# Antibody side chains against an OmpR family regulator

The target is a DNA-binding response regulator of the OmpR family, from Alphaproteobacteria: MEFESVILLVVEDEPAIQLFLEDTLQDAGFSVRVACQGDEAISLLDGADFAPVGVVTDIRLGKGLKGWDVARHARELHPEIAIVYVTGDSAADWQAYGVPKSVLLPKPFAGAQLVTAVATLLNEQTSSL

The starting antibody Fv, numbered sequentially along each chain, is: VH: QVQLVQSGAEVKKPGASVKVSCKASGYTFTLQFMHWVRQAPGQGLEWVGWILMNKRVTFYAQKFRGRVTMTRDTSISTAYMELSRLRSDDTAVYYCARREIIGGEIRKEYWGRGTLVTVSS VL: QAVLTQPPSVSGAPGQRVTISCTGSSSFNIGDNYVHWYQQLPGTAPKLLIYGDNKRHSGVPDRFSGSKSGTSASLAITGLQAEDEADYYCQSLILTELEYVFGGGTQLTVL

Folding the sequences together gives this model.
């Protein structure tokens, strides 16, 4: 099963940014599932047959739950899941609300930076569950 | 099991380039990170960078950016590390190491035996 | 200043327990990052011993153990044997740079 164990959840409400994230990660060889908002992301994470190895989430997701909430929920389900936040905001909020062992990518960033962050965090995982 | 076979020792002059190879013998896996680590004589280990073997994704330690290039040839399961503008303090044994996540469990790591690169005038 | 600091050397007699420390610099919170431990026997490539702070790599005897507390990580070797004479390195990831770093290494002598 080629890359089936390396499924990433991408959470982004802006279509242009969503396409950039998805295309970038797919071109690097990752399988990607996309959620357009925080509630959808949490619903997917709660699904019995969905076990992503990482989450790439924008912090601001319009109305409803934020990327902070998605990442915390993912870590409750999968304690070592890779977490990459993307944001236009300052690093101070990440220090206060970010989950441990996560990466923050301030906008603007190159696709290579995103792939590097995800790949590095996956290389640090010590178990899948 | 995975075996990593590295190319033989090299002697270079300052200003030259060297290209070290690391061939993996076969099995199937989901991710193939190949790390490069060097060790100068009598010194500690120094991380150089990694390449994701199944894609053309690389990342280098800041110290080596601009001088190192990591590539791969998937048809022969071989990774390469090229270091340019060599200096005498680049004299070291260069190791490749494969880090793997297999089936989402138990991290596995394999090392090559190293390639001695000597830079002398 | 080194990001990860190890004692340059430690020694012990056969059968004894030794520990090797790995301490993060003031700018590196070792507690937020996994620590891995490598053994390097003379004339050989490094070998992973401990990963994820305290998990033994395949084939590593249970007399090797890792722990982490506060700003320091530790490798413990019990029942010390002559073949344990080697160099030992800690390794961690600097998350802000996404770069791996090794400690300076510790030479273990079995007396």

All structures and binding outcomes here are predictions from modelled interfaces, not measurements.

## Design 1

Three changes enter together: proline in place of heavy-chain Phe59, aspartate in place of heavy-chain Arg99 and glutamine in place of light-chain Tyr51. The combination is predicted to be strongly deleterious, so the starting sequence remains the working design.

The original residues rest against target Thr116, Asn123 and Thr126, respectively. The altered antibody cannot be placed reliably, and no single change can be blamed.

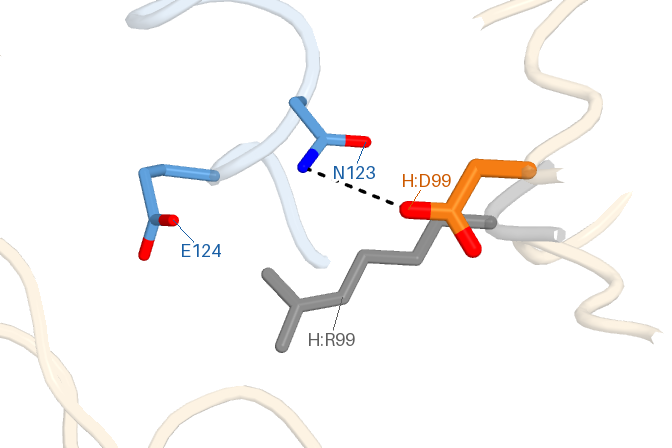
Aspartate (orange) in place of heavy-chain Arg99 (gray), with target Asn123 and Glu124 (blue). Only one of the repeated predictions is pictured each time, with dashes for its possible hydrogen bonds; some don't hold up in repeat predictions, and the text doesn't count them.

## Design 2

With tyrosine in place of light-chain Leu98, in CDR-L3, the modelled interface improves, and the change is kept.

Tyrosine retains leucine's contacts with Thr116, Ala117 and Thr120 on a target helix and also reaches Val103 on a target strand. Its larger ring probably spans the two better. Elsewhere, light-chain Leu95 gains target Leu121, while heavy-chain Trp50 loses target Thr116.

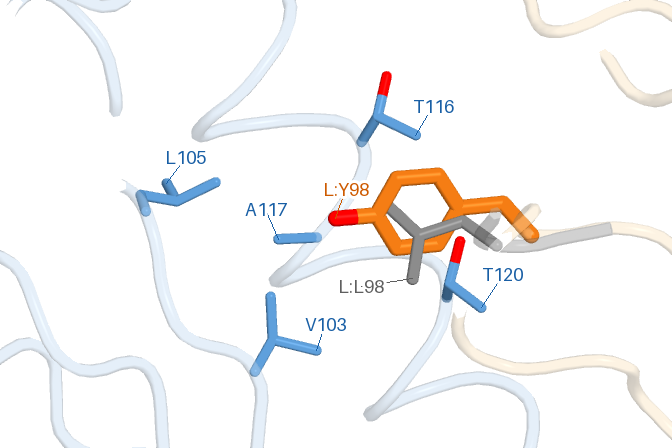
Tyrosine in place of light-chain Leu98, with target Val103, Thr116, Ala117 and Thr120.

## Design 3

Tyrosine in place of light-chain Leu93, also in CDR-L3, is predicted to be highly deleterious and is dropped.

Leucine fits against target Thr120 and Glu124. With tyrosine, no dependable binding arrangement emerges, perhaps because this site lacks room for a ring.

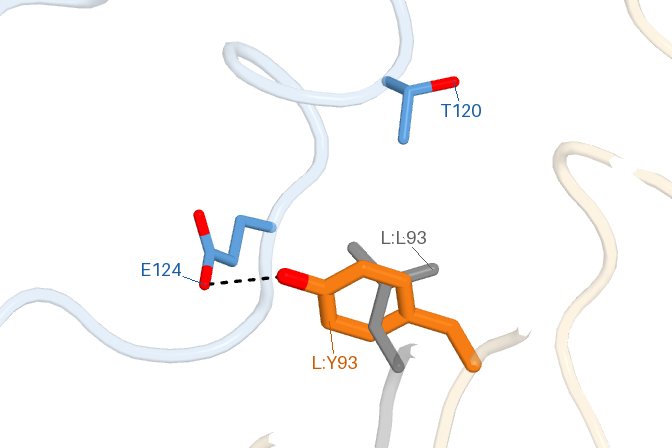
Tyrosine in place of light-chain Leu93, with target Thr120 and Glu124.

## Design 4

In CDR-H3, threonine in place of heavy-chain Glu105 is predicted to be neutral, and the working design stands.

Glutamate lies against target Ser127 and Ser128, whereas the shorter threonine only grazes Ser128. A new backbone hydrogen bond between heavy-chain Phe29 and target Glu4 may offset that loss.

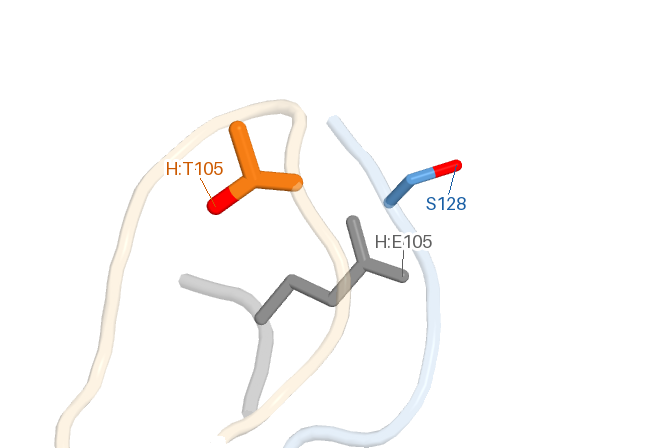
Threonine in place of heavy-chain Glu105 near target Ser128, with the earlier antibody overlaid on the new pose.

## Design 5

With glutamate in place of light-chain Gly52, in CDR-L2, the modelled interface deteriorates sharply. Glycine stays.

Glycine only brushes target Thr126, yet the variant has no trustworthy placement. Crowding, or repulsion from nearby target Glu80 and Glu124, could be responsible.

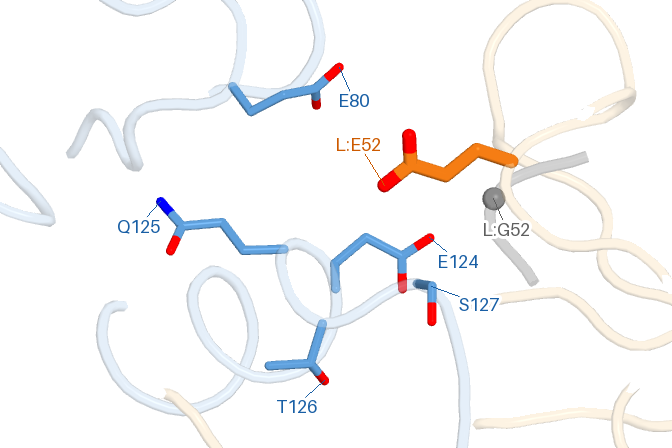
Glutamate in place of light-chain Gly52, with target Glu80, Glu124 and Thr126.

## Design 6

Glycine in place of heavy-chain Glu105 is predicted to be beneficial and joins the working design.

Packing against target Ser127 and Ser128 gives way to faint contacts from Gln125 through Ser128, which do not explain the gain. Glycine's backbone freedom may help CDR-H3 settle beside this C-terminal tail.

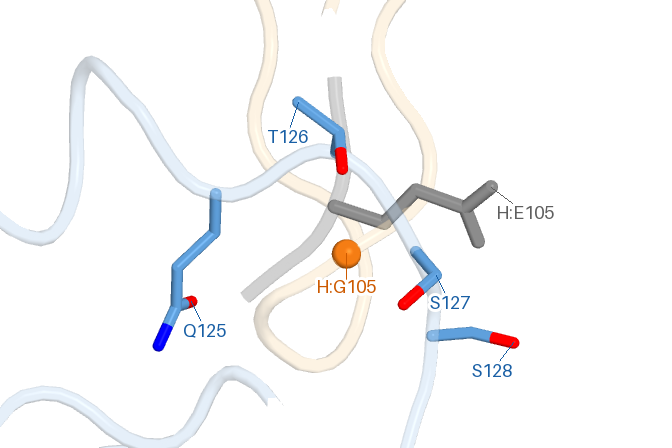
Glycine in place of heavy-chain Glu105, with target Gln125 through Ser128.

## Design 7

This design has serine in place of heavy-chain Phe29, arginine in place of heavy-chain Gly105 and glycine in place of light-chain Asp32. The modelled interface holds roughly steady, and none is kept.

In CDR-H1, Phe29 touches target Met1 and shares a backbone hydrogen bond with target Glu4; serine merely skims target Phe3. Arginine grazes only target Ser128, and light-chain position 32 keeps its marginal contact with target Lys101. Glycine thus seems dispensable at heavy-chain position 105, unless the other changes compensate.

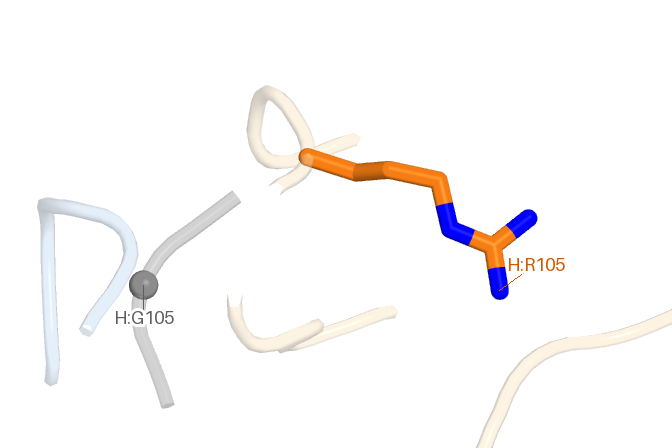
Arginine in place of heavy-chain Gly105, with the earlier antibody overlaid and no target residue near enough to draw.

## Design 8

Isoleucine in place of heavy-chain Trp50, in CDR-H2, makes the modelled interface deteriorate greatly and is discarded.

Tryptophan covers target Ala119, while isoleucine scarcely reaches target Asn123. Light-chain Tyr100 gains a hydrogen bond to that asparagine, but heavy-chain Lys55 loses target Gly29. Hydrophobicity alone appears insufficient here without the broad indole ring.

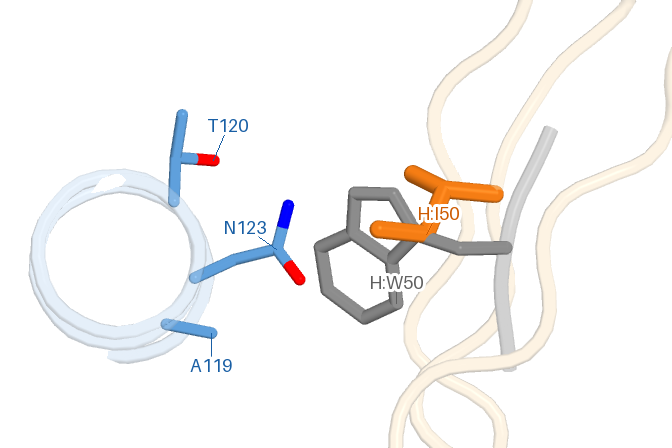
Isoleucine in place of heavy-chain Trp50, with target Ala119, Thr120 and Asn123.

## Design 9

The heavy chain takes leucine in place of Phe33, arginine in place of Trp50 and asparagine in place of Arg99. Together they are predicted to be strongly deleterious, and all are dropped.

Leucine preserves packing against target Ala119 and Asn123. Arginine trades tryptophan's Ala119 contact for a hydrogen bond to target Thr120. Asparagine touches target Asn123 but lacks the hydrogen bonds that Arg99 makes to its side chain and backbone.

The antibody also shifts, breaking light-chain hydrogen bonds to target Glu124 and Thr126. The individual costs cannot be separated.

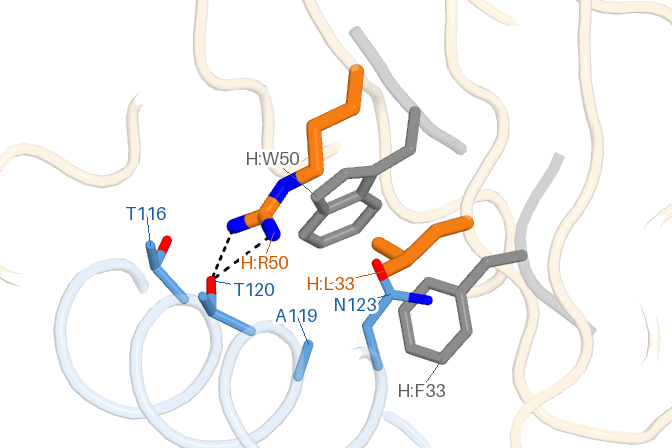
Leucine in place of heavy-chain Phe33 and arginine in place of heavy-chain Trp50, with target Ala119, Thr120 and Asn123.

## Design 10

With asparagine in place of light-chain Leu93, the modelled interface deteriorates severely, so leucine is retained.

Asparagine gives up target Thr120 and forms a hydrogen bond to target Glu124, while light-chain Tyr100 switches its hydrogen bond from that glutamate to target Asn123. Light-chain Lys68 also approaches the like-charged target Lys101. Since tyrosine fares poorly too, position 93 seems to need a medium-sized, nonpolar side chain.

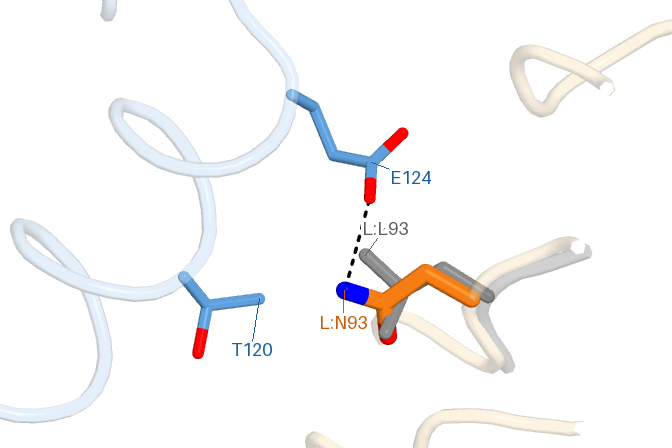
Asparagine in place of light-chain Leu93, with target Thr120 and Glu124.

## Design 11

Glutamine in place of heavy-chain Trp50 is predicted to be highly deleterious and is not adopted.

Glutamine loses target Ala119 and finds no stable partner. Although other residues gain some packing, heavy-chain His35 loses its hydrogen bond to target Asn123, and heavy-chain Lys55 leaves target Ala28 and Gly29. Tryptophan may therefore also support the contacts around it.

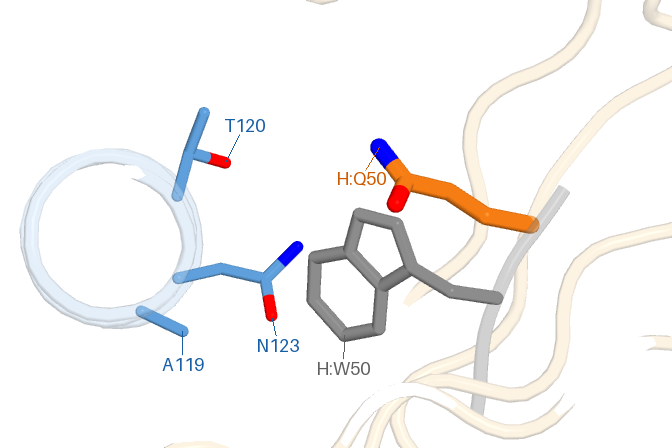
Glutamine in place of heavy-chain Trp50, with target Ala119, Thr120 and Asn123.

## Design 12

Given alanine in place of light-chain Tyr98, the modelled interface deteriorates. Tyrosine stays.

The methyl group keeps target Thr120 but cannot reach Val103, Thr116 or Ala117, and light-chain Leu95 loses target Leu121. Like the earlier comparison with leucine, this suggests that position 98 benefits from wide coverage.

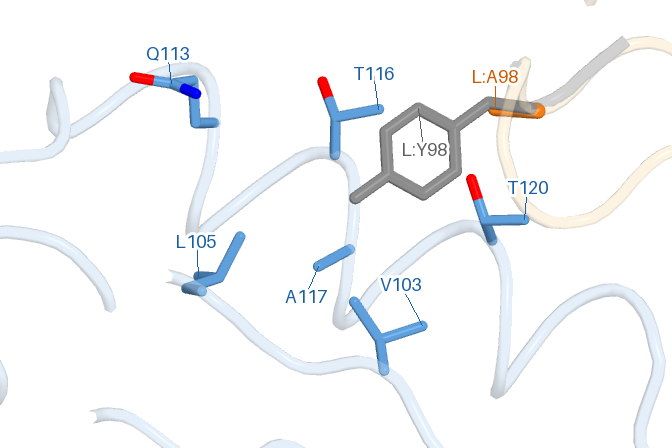
Alanine in place of light-chain Tyr98, with target Val103, Thr116, Ala117 and Thr120.

## Design 13

The heavy chain receives serine in place of Phe29, valine in place of Lys55 and tryptophan in place of Arg107. The set is predicted to be beneficial, and all three enter the working design.

In CDR-H3, arginine only skims target Glu124 and Thr126, whereas tryptophan lies against Glu124 and hydrogen-bonds to the backbone of target Gln125. Valine keeps target Gly29 but releases Ala28. Serine rests against target Glu4, without phenylalanine's backbone hydrogen bond or its contact with target Met1.

Heavy-chain Gln32 and Met53 now meet target Phe3, and heavy-chain Leu52 meets target Phe30, although the light chain loses contacts with target Glu80, Lys101 and the Thr126 backbone. Added aromatic packing may explain the gain, but no change earns the credit alone.

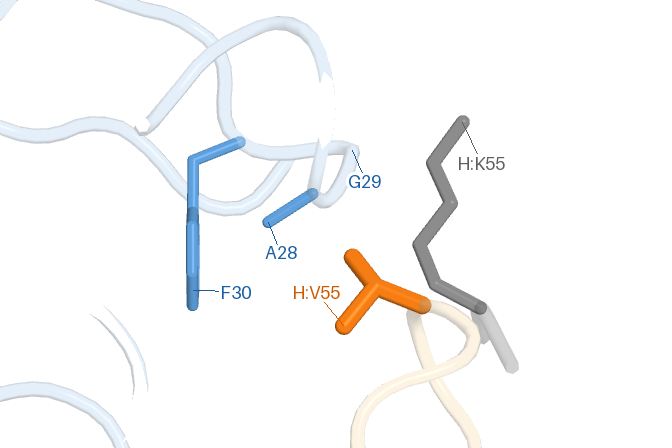
Valine in place of heavy-chain Lys55 near target Ala28, Gly29 and Phe30, with the earlier antibody overlaid.

## Design 14

Aspartate in place of light-chain Leu95 is predicted to be neutral, leaving the working design unchanged.

Leucine touches target Val103 and Leu121, while aspartate makes no lasting contact. The contacts do not explain this tolerance; that packing apparently contributes little.

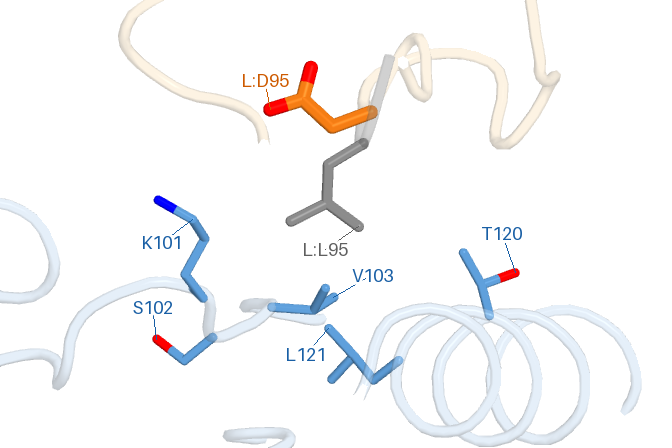
Aspartate in place of light-chain Leu95, with target Lys101, Val103 and Leu121.

## Design 15

This design combines serine in place of heavy-chain Asn54, glutamate in place of heavy-chain Val55 and glycine in place of light-chain Asn54. The modelled interface deteriorates, and none is kept.

All three positions disengage: heavy-chain 54 from target Phe3 and Val6, heavy-chain 55 from target Gly29, and light-chain 54 from target Leu129. Heavy-chain Val57 also loses target Phe30. Reduced packing is a plausible cause, though each change's share is unknown.

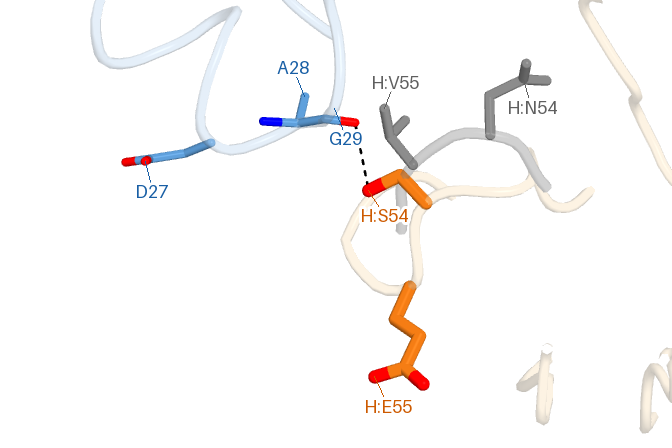
Glutamate in place of heavy-chain Val55 and serine in place of heavy-chain Asn54 near target Asp27, Ala28 and Gly29, with the earlier antibody overlaid.

## What the target wants from a binder

Design 13 is the best overall, with a modelled interface greatly improved over the start: VH: QVQLVQSGAEVKKPGASVKVSCKASGYTSTLQFMHWVRQAPGQGLEWVGWILMNVRVTFYAQKFRGRVTMTRDTSISTAYMELSRLRSDDTAVYYCARREIIGGGIWKEYWGRGTLVTVSS VL: QAVLTQPPSVSGAPGQRVTISCTGSSSFNIGDNYVHWYQQLPGTAPKLLIYGDNKRHSGVPDRFSGSKSGTSASLAITGLQAEDEADYYCQSLILTEYEYVFGGGTQLTVL

It carries light-chain Tyr98 and heavy-chain Ser29, Val55, Gly105 and Trp107.

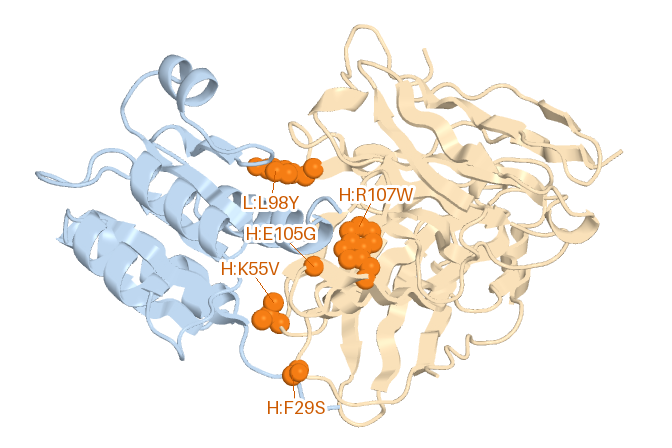
The final complex, with the target pale blue, the antibody pale orange and side chains that differ from the start as orange spheres.

The predictions favor close packing along the target helix from Thr116 to Glu124. This calls for tryptophan at heavy-chain 50, leucine at light-chain 93 and a broad ring such as tyrosine at light-chain 98. Polar partners complete the modelled core: heavy-chain His35 and Arg99 hydrogen-bond to target Asn123, while target Glu124 takes a salt bridge from that arginine and hydrogen bonds from light-chain His36 and Tyr100.

Around this core, the predictions favor glycine over glutamate at heavy-chain 105, and heavy-chain Ser29, Val55 and Trp107 as a group. Light-chain 95 tolerates aspartate.

They argue against replacing heavy-chain Trp50, putting tyrosine or asparagine at light-chain 93, shrinking light-chain Tyr98, adding glutamate at light-chain 52, or removing several outer contacts at once.